Designing an antibody against the HigA antitoxin

The surface this antibody covers combines helices, their adjoining loops and the very start of the target chain, with hydrophobic side chains lying beside charged ones. It belongs to a HigA family addiction module antitoxin from Alphaproteobacteria, possibly a single domain of that protein.

Target sequence: MNLPKTEIARRLGISRQTLYDLIEERQPVTPAMALRLGRLFGNAPEFWANLQRDLDLRTLEVRMASELAAIESIAA

Starting antibody Fv: VH: EVQLVESGPSLVKPSQTLSLTCSVTGDSATISYLNWIRKFPGNKLEFMGYINHLGNTDYKPSLKSRISITRDTSKNQYFLQLNSVTAEDTATYYCARSDILTLSMLGAFLYWGQGTSVTVSS VL: DIQMTQTTSSLSASLGDGITISCRASQDIYKFLNWYQQKPDGTVKLLIYYASRLFSGVPSRFSGSGSGTDYSLTISNLEQEDIATYFCQQSDGESLTFGGGTKLEIK

This is the structural model for those sequences.
Amino acid sequence: MNLPKTEIARRLGISRQTLYDLIEERQPVTPAMALRLGRLFGNAPEFWANLQRDLDLRTLEVRMASELAAIESIAA
Amino acid sequence: EVQLVESGPSLVKPSQTLSLTCSVTGDSATISYLNWIRKFPGNKLEFMGYINHLGNTDYKPSLKSRISITRDTSKNQYFLQLNSVTAEDTATYYCARSDILTLSMLGAFLYWGQGTSVTVSS
Amino acid sequence: DIQMTQTTSSLSASLGDGITISCRASQDIYKFLNWYQQKPDGTVKLLIYYASRLFSGVPSRFSGSGSGTDYSLTISNLEQEDIATYFCQQSDGESLTFGGGTKLEIK
Repeated sequence: MNLPKTEIARRLGISRQTLYDLIEERQPVTPAMALRLGRLFGNAPEFWANLQRDLDLRTLEVRMASELAAIESIAA
Repeated sequence: EVQLVESGPSLVKPSQTLSLTCSVTGDSATISYLNWIRKFPGNKLEFMGYINHLGNTDYKPSLKSRISITRDTSKNQYFLQLNSVTAEDTATYYCARSDILTLSMLGAFLYWGQGTSVTVSS
Repeated sequence: DIQMTQTTSSLSASLGDGITISCRASQDIYKFLNWYQQKPDGTVKLLIYYASRLFSGVPSRFSGSGSGTDYSLTISNLEQEDIATYFCQQSDGESLTFGGGTKLEIK
């Protein structure tokens, strides 16, 4: 069932440390990596890209809270 | 919500084939593994093997010669066959699902059935 | 195979206490360590994955920690429903292996 993490990293063409950084969210899943993950796991690359997009939006919403509040909404 | 239920005989005679069914309800993730795990008397847990969302199987090497895991996708059912059983195969058998929703979930068993007790005895 | 050791086979504690259950791997498993609860009725639930990440629906009084070869499950503010056997499991190696379990009793 379980590929060793060194083998997962080898098949993805990355170091074990890079795989660990992806899991720890210290390094983003790029579109290129999403394609590699999709190939490895047999699912749509969009699954991996969308996970990263959602993480980025949540992270930036917190970081940019004051900047976003300064934008006057046309819906108001 | 994912729910799993094991079913099959509770008593099997030595040298026969143990056949169990796992019935699954609830939405499936895009990456999923259906695993069989057994618990021996004395609380020892053993991973036996899986079948994944692509139909690929892999088995614990010590069981490889006598185990088969299959599925019927139309009924969302999964099957374990273990050939040539002995008293050492007496255990509670579980099916468990691994959904890979993030890379940190690799190899985790997220949802378990309640287990079915199987005794191998004359 | 990576051997997983839970040296304490049983623990006894009082309601409201905190306890810590230890798990040791025979080699570095890089935080690929999961914790499961098995109730007396036989039901099994995932508690913690990737050493410290709480699975959905699990009470926050459960927490996990560790790295390398040494890992722990902590249960704070013990409740009667926490009577169970707790298993660690590694998912770093080619084969998936479990610890021998730690039975928790509430006195």

Every structure here is a computed model, and every effect on binding is predicted from those models rather than measured. Antibody residues are marked HC (heavy chain) or LC (light chain), unmarked residues are the target's, and numbering is sequential along each chain. Each step applies two swaps to the best design so far, called the reference.

Rank HC L103V with LC Y30E against the starting design: which binds more strongly?

Result: the starting design, by a wide predicted margin. HC L103, in CDR-H3, nestles against target I23, L37, F41 and W48, while LC Y30, in CDR-L1, rests on R16. Valine may be too short for that hydrophobic cluster, but the variant cannot be placed reliably, and either swap could be responsible.

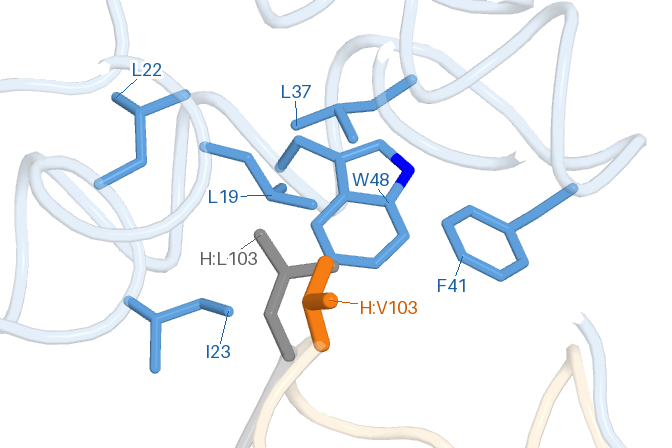
HC L103V near target I23, L37, F41 and W48, with the old side chain gray, the new one orange and target residues blue. Here and below, any dashes link polar atoms that lie close in one sampled model; the text follows the consensus of the predictions, so the two can differ.

Do HC L103I and HC L106F reduce affinity?

Result: yes, predicted affinity falls steeply. In the reference, both CDR-H3 leucines touch target F41, and HC L106 also meets K5. No dependable model of the variant emerges, so we can only suspect that isoleucine's different branching or phenylalanine's bulk spoils the fit.

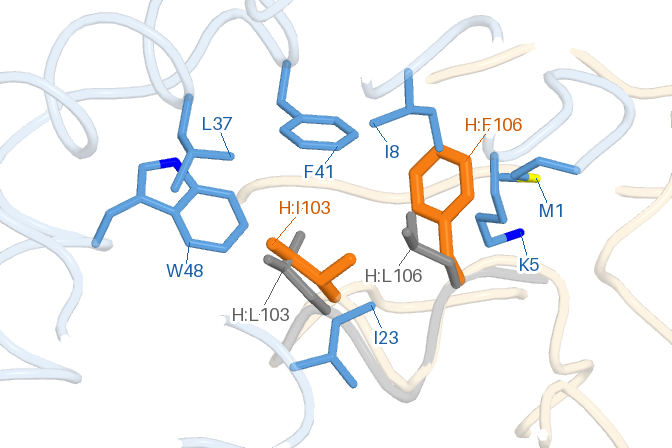
HC L103I and HC L106F beside target K5, I23, F41 and W48.

Suppose we introduce HC L54N and HC L103V. What happens to binding?

Result: it is predicted to drop sharply. HC L54, in CDR-H2, only grazes target F41 and G42, and the variant's contacts are uncertain. HC L103V has now fared badly with two different partners, which points toward the valine without isolating it.

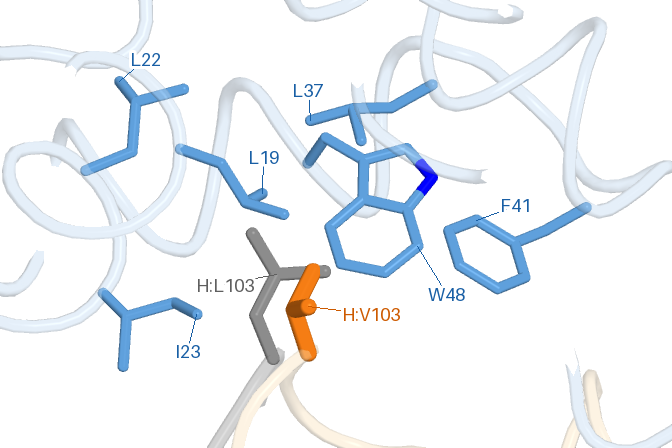
HC L103V among target I23, L37, F41 and W48.

Should HC I31G and LC Y50S go into an affinity-maturation round?

Result: no, they are expected to undermine binding severely. HC I31, in CDR-H1, lies against target F41, N43 and W48. LC Y50, in CDR-L2, covers I23 and E24 and hydrogen-bonds to the latter. Glycine and serine probably give up much of this packing, though how the variant would sit is unclear.

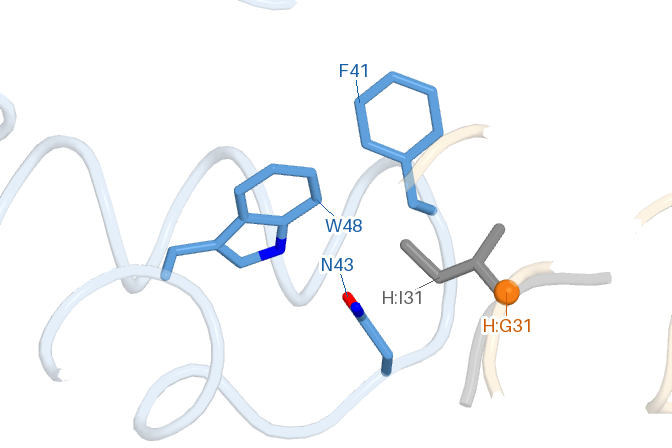
HC I31G next to target F41, N43 and W48.

Which binds more strongly, the reference or a variant with HC S104K and LC F32H?

Result: the variant is predicted to be stronger, and it becomes the reference. In CDR-H3, HC S104 hardly reached target I23, whereas the long, positive lysine hydrogen-bonds to that residue's backbone and forms a salt bridge with E25. In CDR-L1, LC H32 keeps the phenylalanine's packing against K5 and I23.

Elsewhere, LC D92 gains a hydrogen bond to Y20, while HC L103 lets go of L37, LC Y50 stops packing against E24, and LC R53 loses its bond to the I23 backbone. The new charge pair plausibly explains the gain, but the histidine may contribute too.

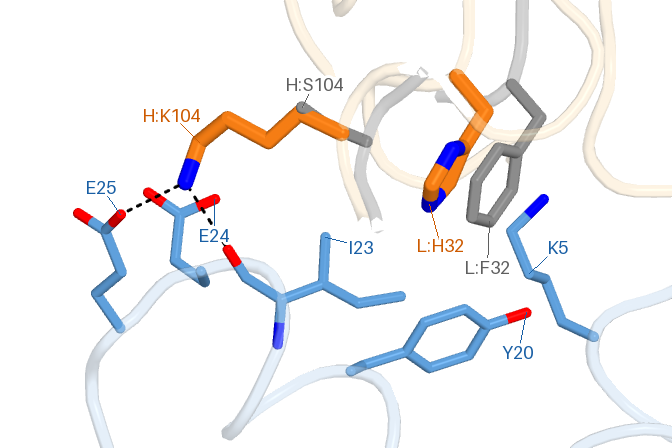
LC F32H and HC S104K with target K5, I23, E24 and E25.

Does affinity suffer with HC I31F and LC S91T?

Result: yes, the computed loss is large. HC F31 touches target G42 and N43, giving up the isoleucine's hold on F41 and W48. In CDR-L3, LC T91 keeps the serine's backbone hydrogen bond to K5. The HC H53 bond to the F41 backbone and the LC K31 salt bridge to E24 both disappear. HC I100 picks up F41 and W48, and LC D92 pairs with R16, but apparently these do not compensate.

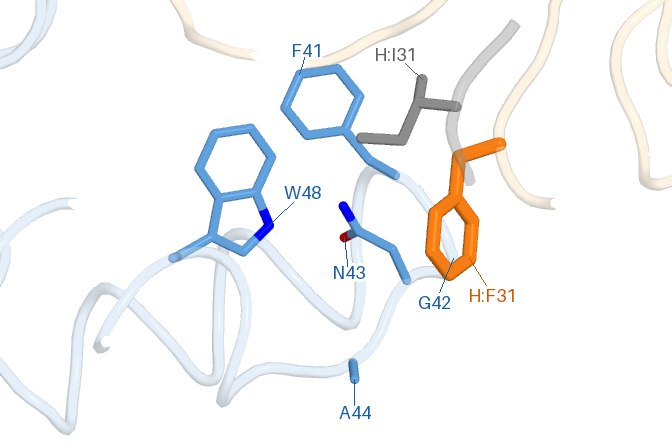
HC I31F beside target F41, G42, N43 and W48.

What happens to binding if we make HC T30I and HC D58L?

Result: modelled binding decreases. In CDR-H1, HC I30 turns a glancing contact with target N43 into real packing. In CDR-H2, however, HC D58 lay against M1 and hydrogen-bonded to its backbone. Leucine's side chain cannot make that bond and merely brushes N2 and L3, a loss that may outweigh the gain.

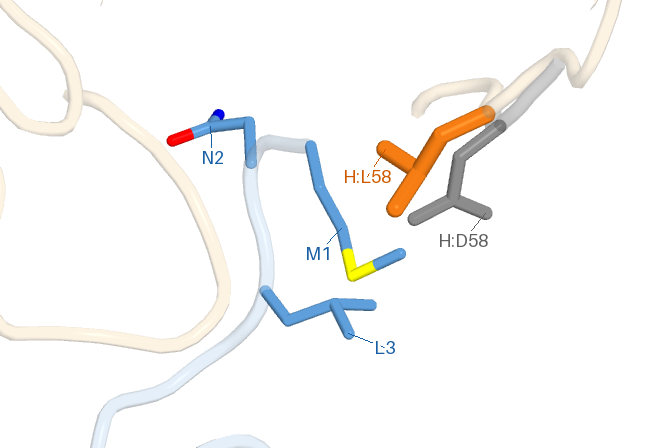
HC D58L near target M1, N2 and L3.

Are HC L54R and LC Y30K worth carrying forward?

Result: no, predicted binding is much weaker. HC R54 settles against target G42, where leucine had only skimmed F41. LC K30 lies on Y20, as the tyrosine does in the current reference. Meanwhile, HC D58 loses its packing with M1, and LC K31 its salt bridge with E24. Placing a second lysine beside LC K31 may disturb that pairing.

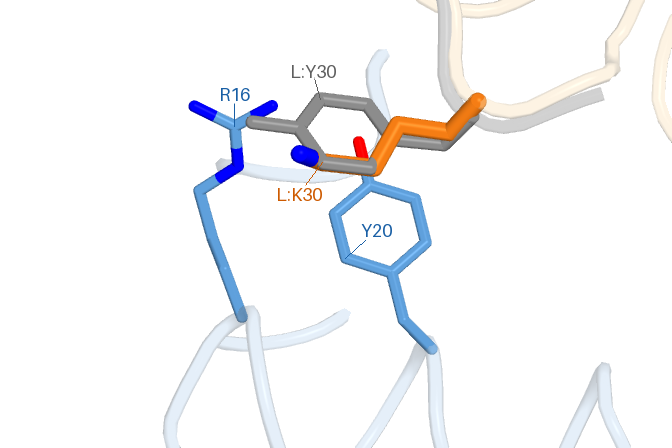
LC Y30K with target R16 and Y20.

Set HC L101A with LC Y30F against the reference: which holds the target better?

Result: the reference, according to the prediction. HC residue 101, in CDR-H3, makes only faint contact with target F47 and L51 as either leucine or alanine. LC F30 still meets Y20 despite lacking the hydroxyl. The contacts do not explain this decline.

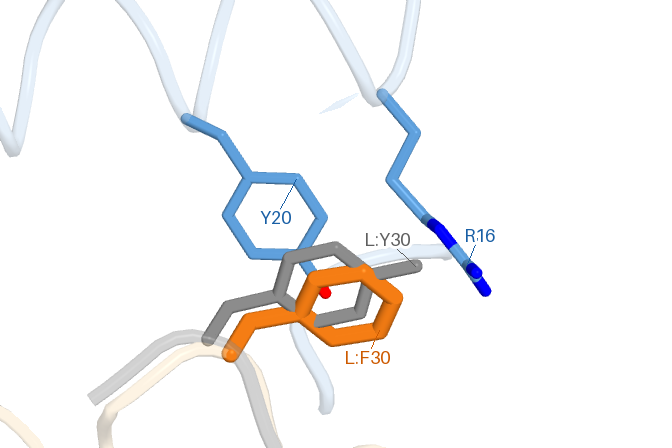
LC Y30F alongside target R16 and Y20.

Do HC I31M and HC K104Y lower affinity?

Result: yes, expected affinity is far lower. Tyrosine cannot reproduce the lysine's salt bridge to target E25, and flexible methionine may suit F41, N43 and W48 less well than isoleucine. Both ideas are inferences, since the variant has no trustworthy placement.

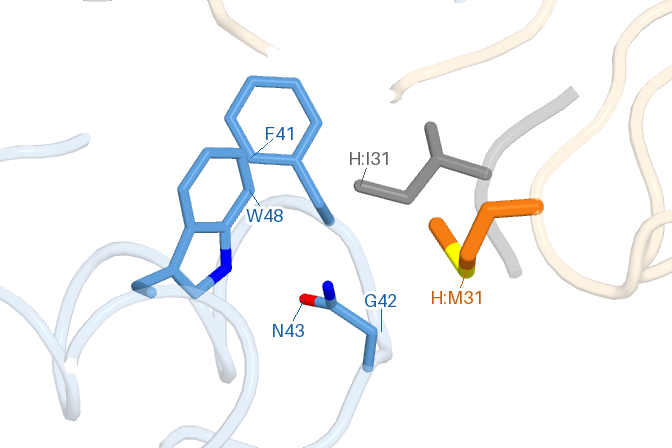
HC I31M near target F41, G42, N43 and W48.

Say we introduce HC K104L and LC Y50M. How does binding respond?

Result: a large decrease is predicted. Leucine lacks the charged group that engages target E25 and the I23 backbone, while methionine removes the tyrosine that rests on I23 and bonds to E24. The bound arrangement is uncertain, but two nonpolar side chains seem poor partners for this acidic stretch.

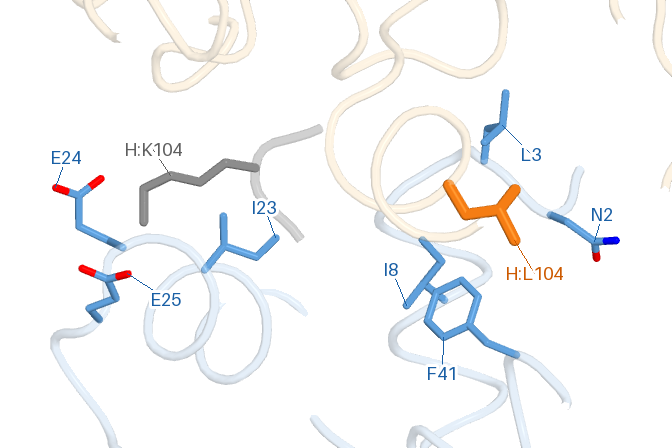
HC K104L, with the variant laid onto the earlier design's pose, near target I23, E24 and E25.

Do HC G107L and LC S91R belong in a maturation round?

Result: no, computed binding is much poorer. HC G107, in CDR-H3, has no consistent target contact, and LC S91 bonds to K5 through its backbone. Larger side chains might crowd these loops, though there is no reliable model of the complex to confirm it.

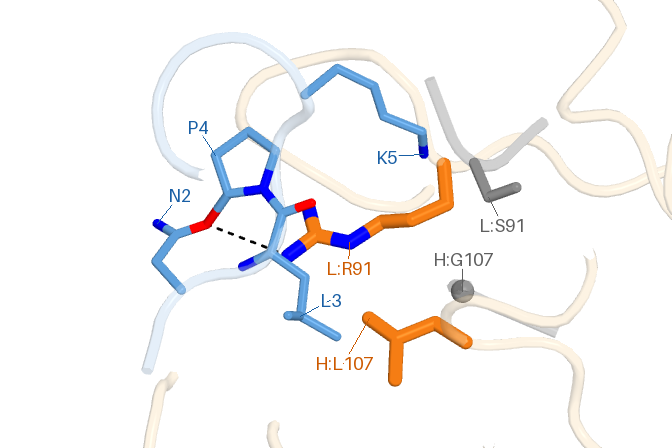
LC S91R and HC G107L with target N2, L3, P4 and K5.

Rank HC Y50S with HC L54K against the reference: which is stronger?

Result: the variant has the stronger predicted binding and takes over as the reference. In CDR-H2, HC Y50 bonded to the backbone of target N2, and the serine also hydrogen-bonds to N2. HC K54 trades leucine's light touch on F41 for packing against G42.

Around them, HC Y33 gains a hydrogen bond to the M1 backbone, HC N35 gains one to N2, and LC L96 packs against N2, although HC D58 loses its packing with M1. The smaller serine may let the target's N-terminus settle in. Arginine also reached G42 in a much poorer variant, so that contact alone guarantees nothing, and neither swap can take sole credit.

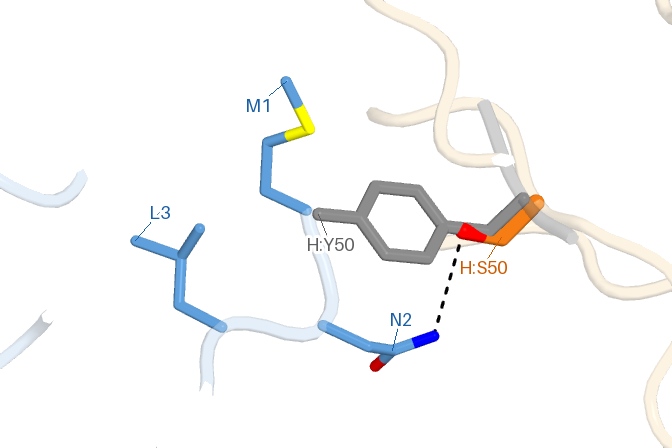
HC Y50S beside target M1, N2 and L3.

Is affinity reduced by HC L103I and LC Y30F?

Result: yes, the predicted reduction is large. HC I103 retains target I23 and W48 but misses F41, and HC L106 comes away from K5. LC F30 keeps the contact with Y20. Leucine's shape appears to matter, although LC Y30F has also featured in an earlier decline.

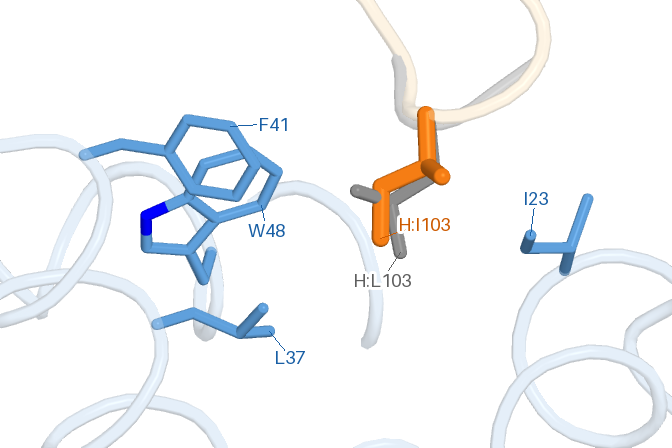
HC L103I among target I23, L37, F41 and W48.

What becomes of binding with LC S91Y and LC L96V?

Result: it falls a long way in the model. LC Y91 preserves the backbone bond to target K5, but LC V96, also in CDR-L3, scarcely reaches N2, where leucine packed. HC N35 loses its hydrogen bond to N2, and LC D92 its backbone-to-backbone bond with K5. Together, the swaps seem to loosen the fit around the N-terminus.

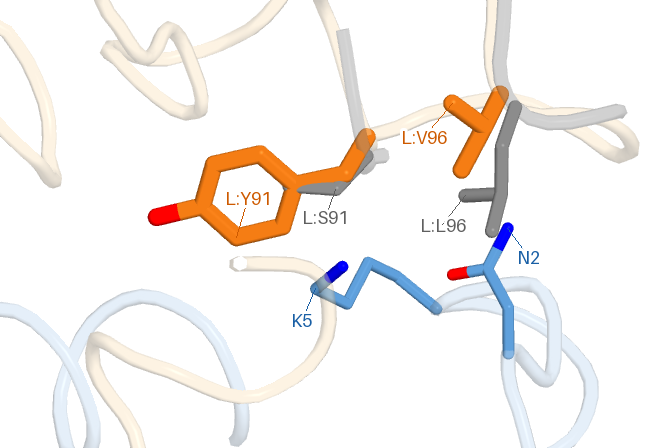
LC S91Y and LC L96V with target N2 and K5.

The best design overall carries HC Y50S, HC L54K, HC S104K and LC F32H. It is predicted to bind far better than the start, and its interface is modelled with confidence.

Final design: VH: EVQLVESGPSLVKPSQTLSLTCSVTGDSATISYLNWIRKFPGNKLEFMGSINHKGNTDYKPSLKSRISITRDTSKNQYFLQLNSVTAEDTATYYCARSDILTLKMLGAFLYWGQGTSVTVSS VL: DIQMTQTTSSLSASLGDGITISCRASQDIYKHLNWYQQKPDGTVKLLIYYASRLFSGVPSRFSGSGSGTDYSLTISNLEQEDIATYFCQQSDGESLTFGGGTKLEIK

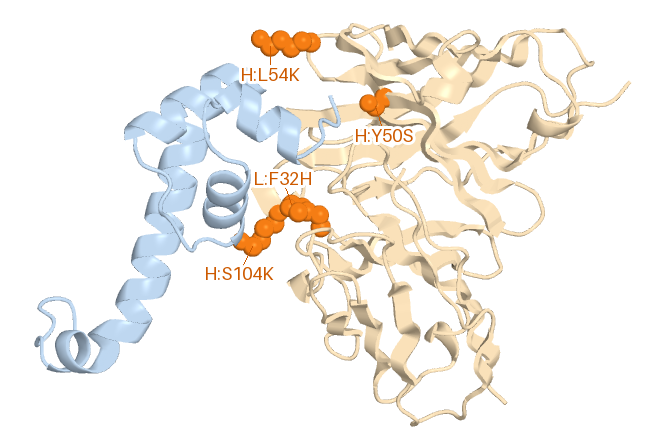
The whole final complex, with the target pale blue, the binder pale orange and side chains that differ from the start as orange spheres.

So what does this target want from a binder? On the hydrophobic patch of I23, F41 and W48, the predictions favor aliphatic side chains of particular shapes: HC I31, HC L103 and HC L106. At acidic E24 and E25, they favor the positive charges of LC K31 and HC K104, plus a hydrogen bond from LC Y50. Rings suit LC Y30, against Y20, and LC H32, against K5 and I23. Around the target's N-terminus, they favor a small, polar HC S50, hydrogen bonds from HC Y33 and HC N35, and the reach of LC L96.

Because the swaps came in pairs, the cautions for single positions are tentative. The predictions argue against shrinking or reshaping the aliphatic contacts, removing the partners of E24 and E25, making HC D58 nonpolar, and adding bulk at LC S91 or HC G107.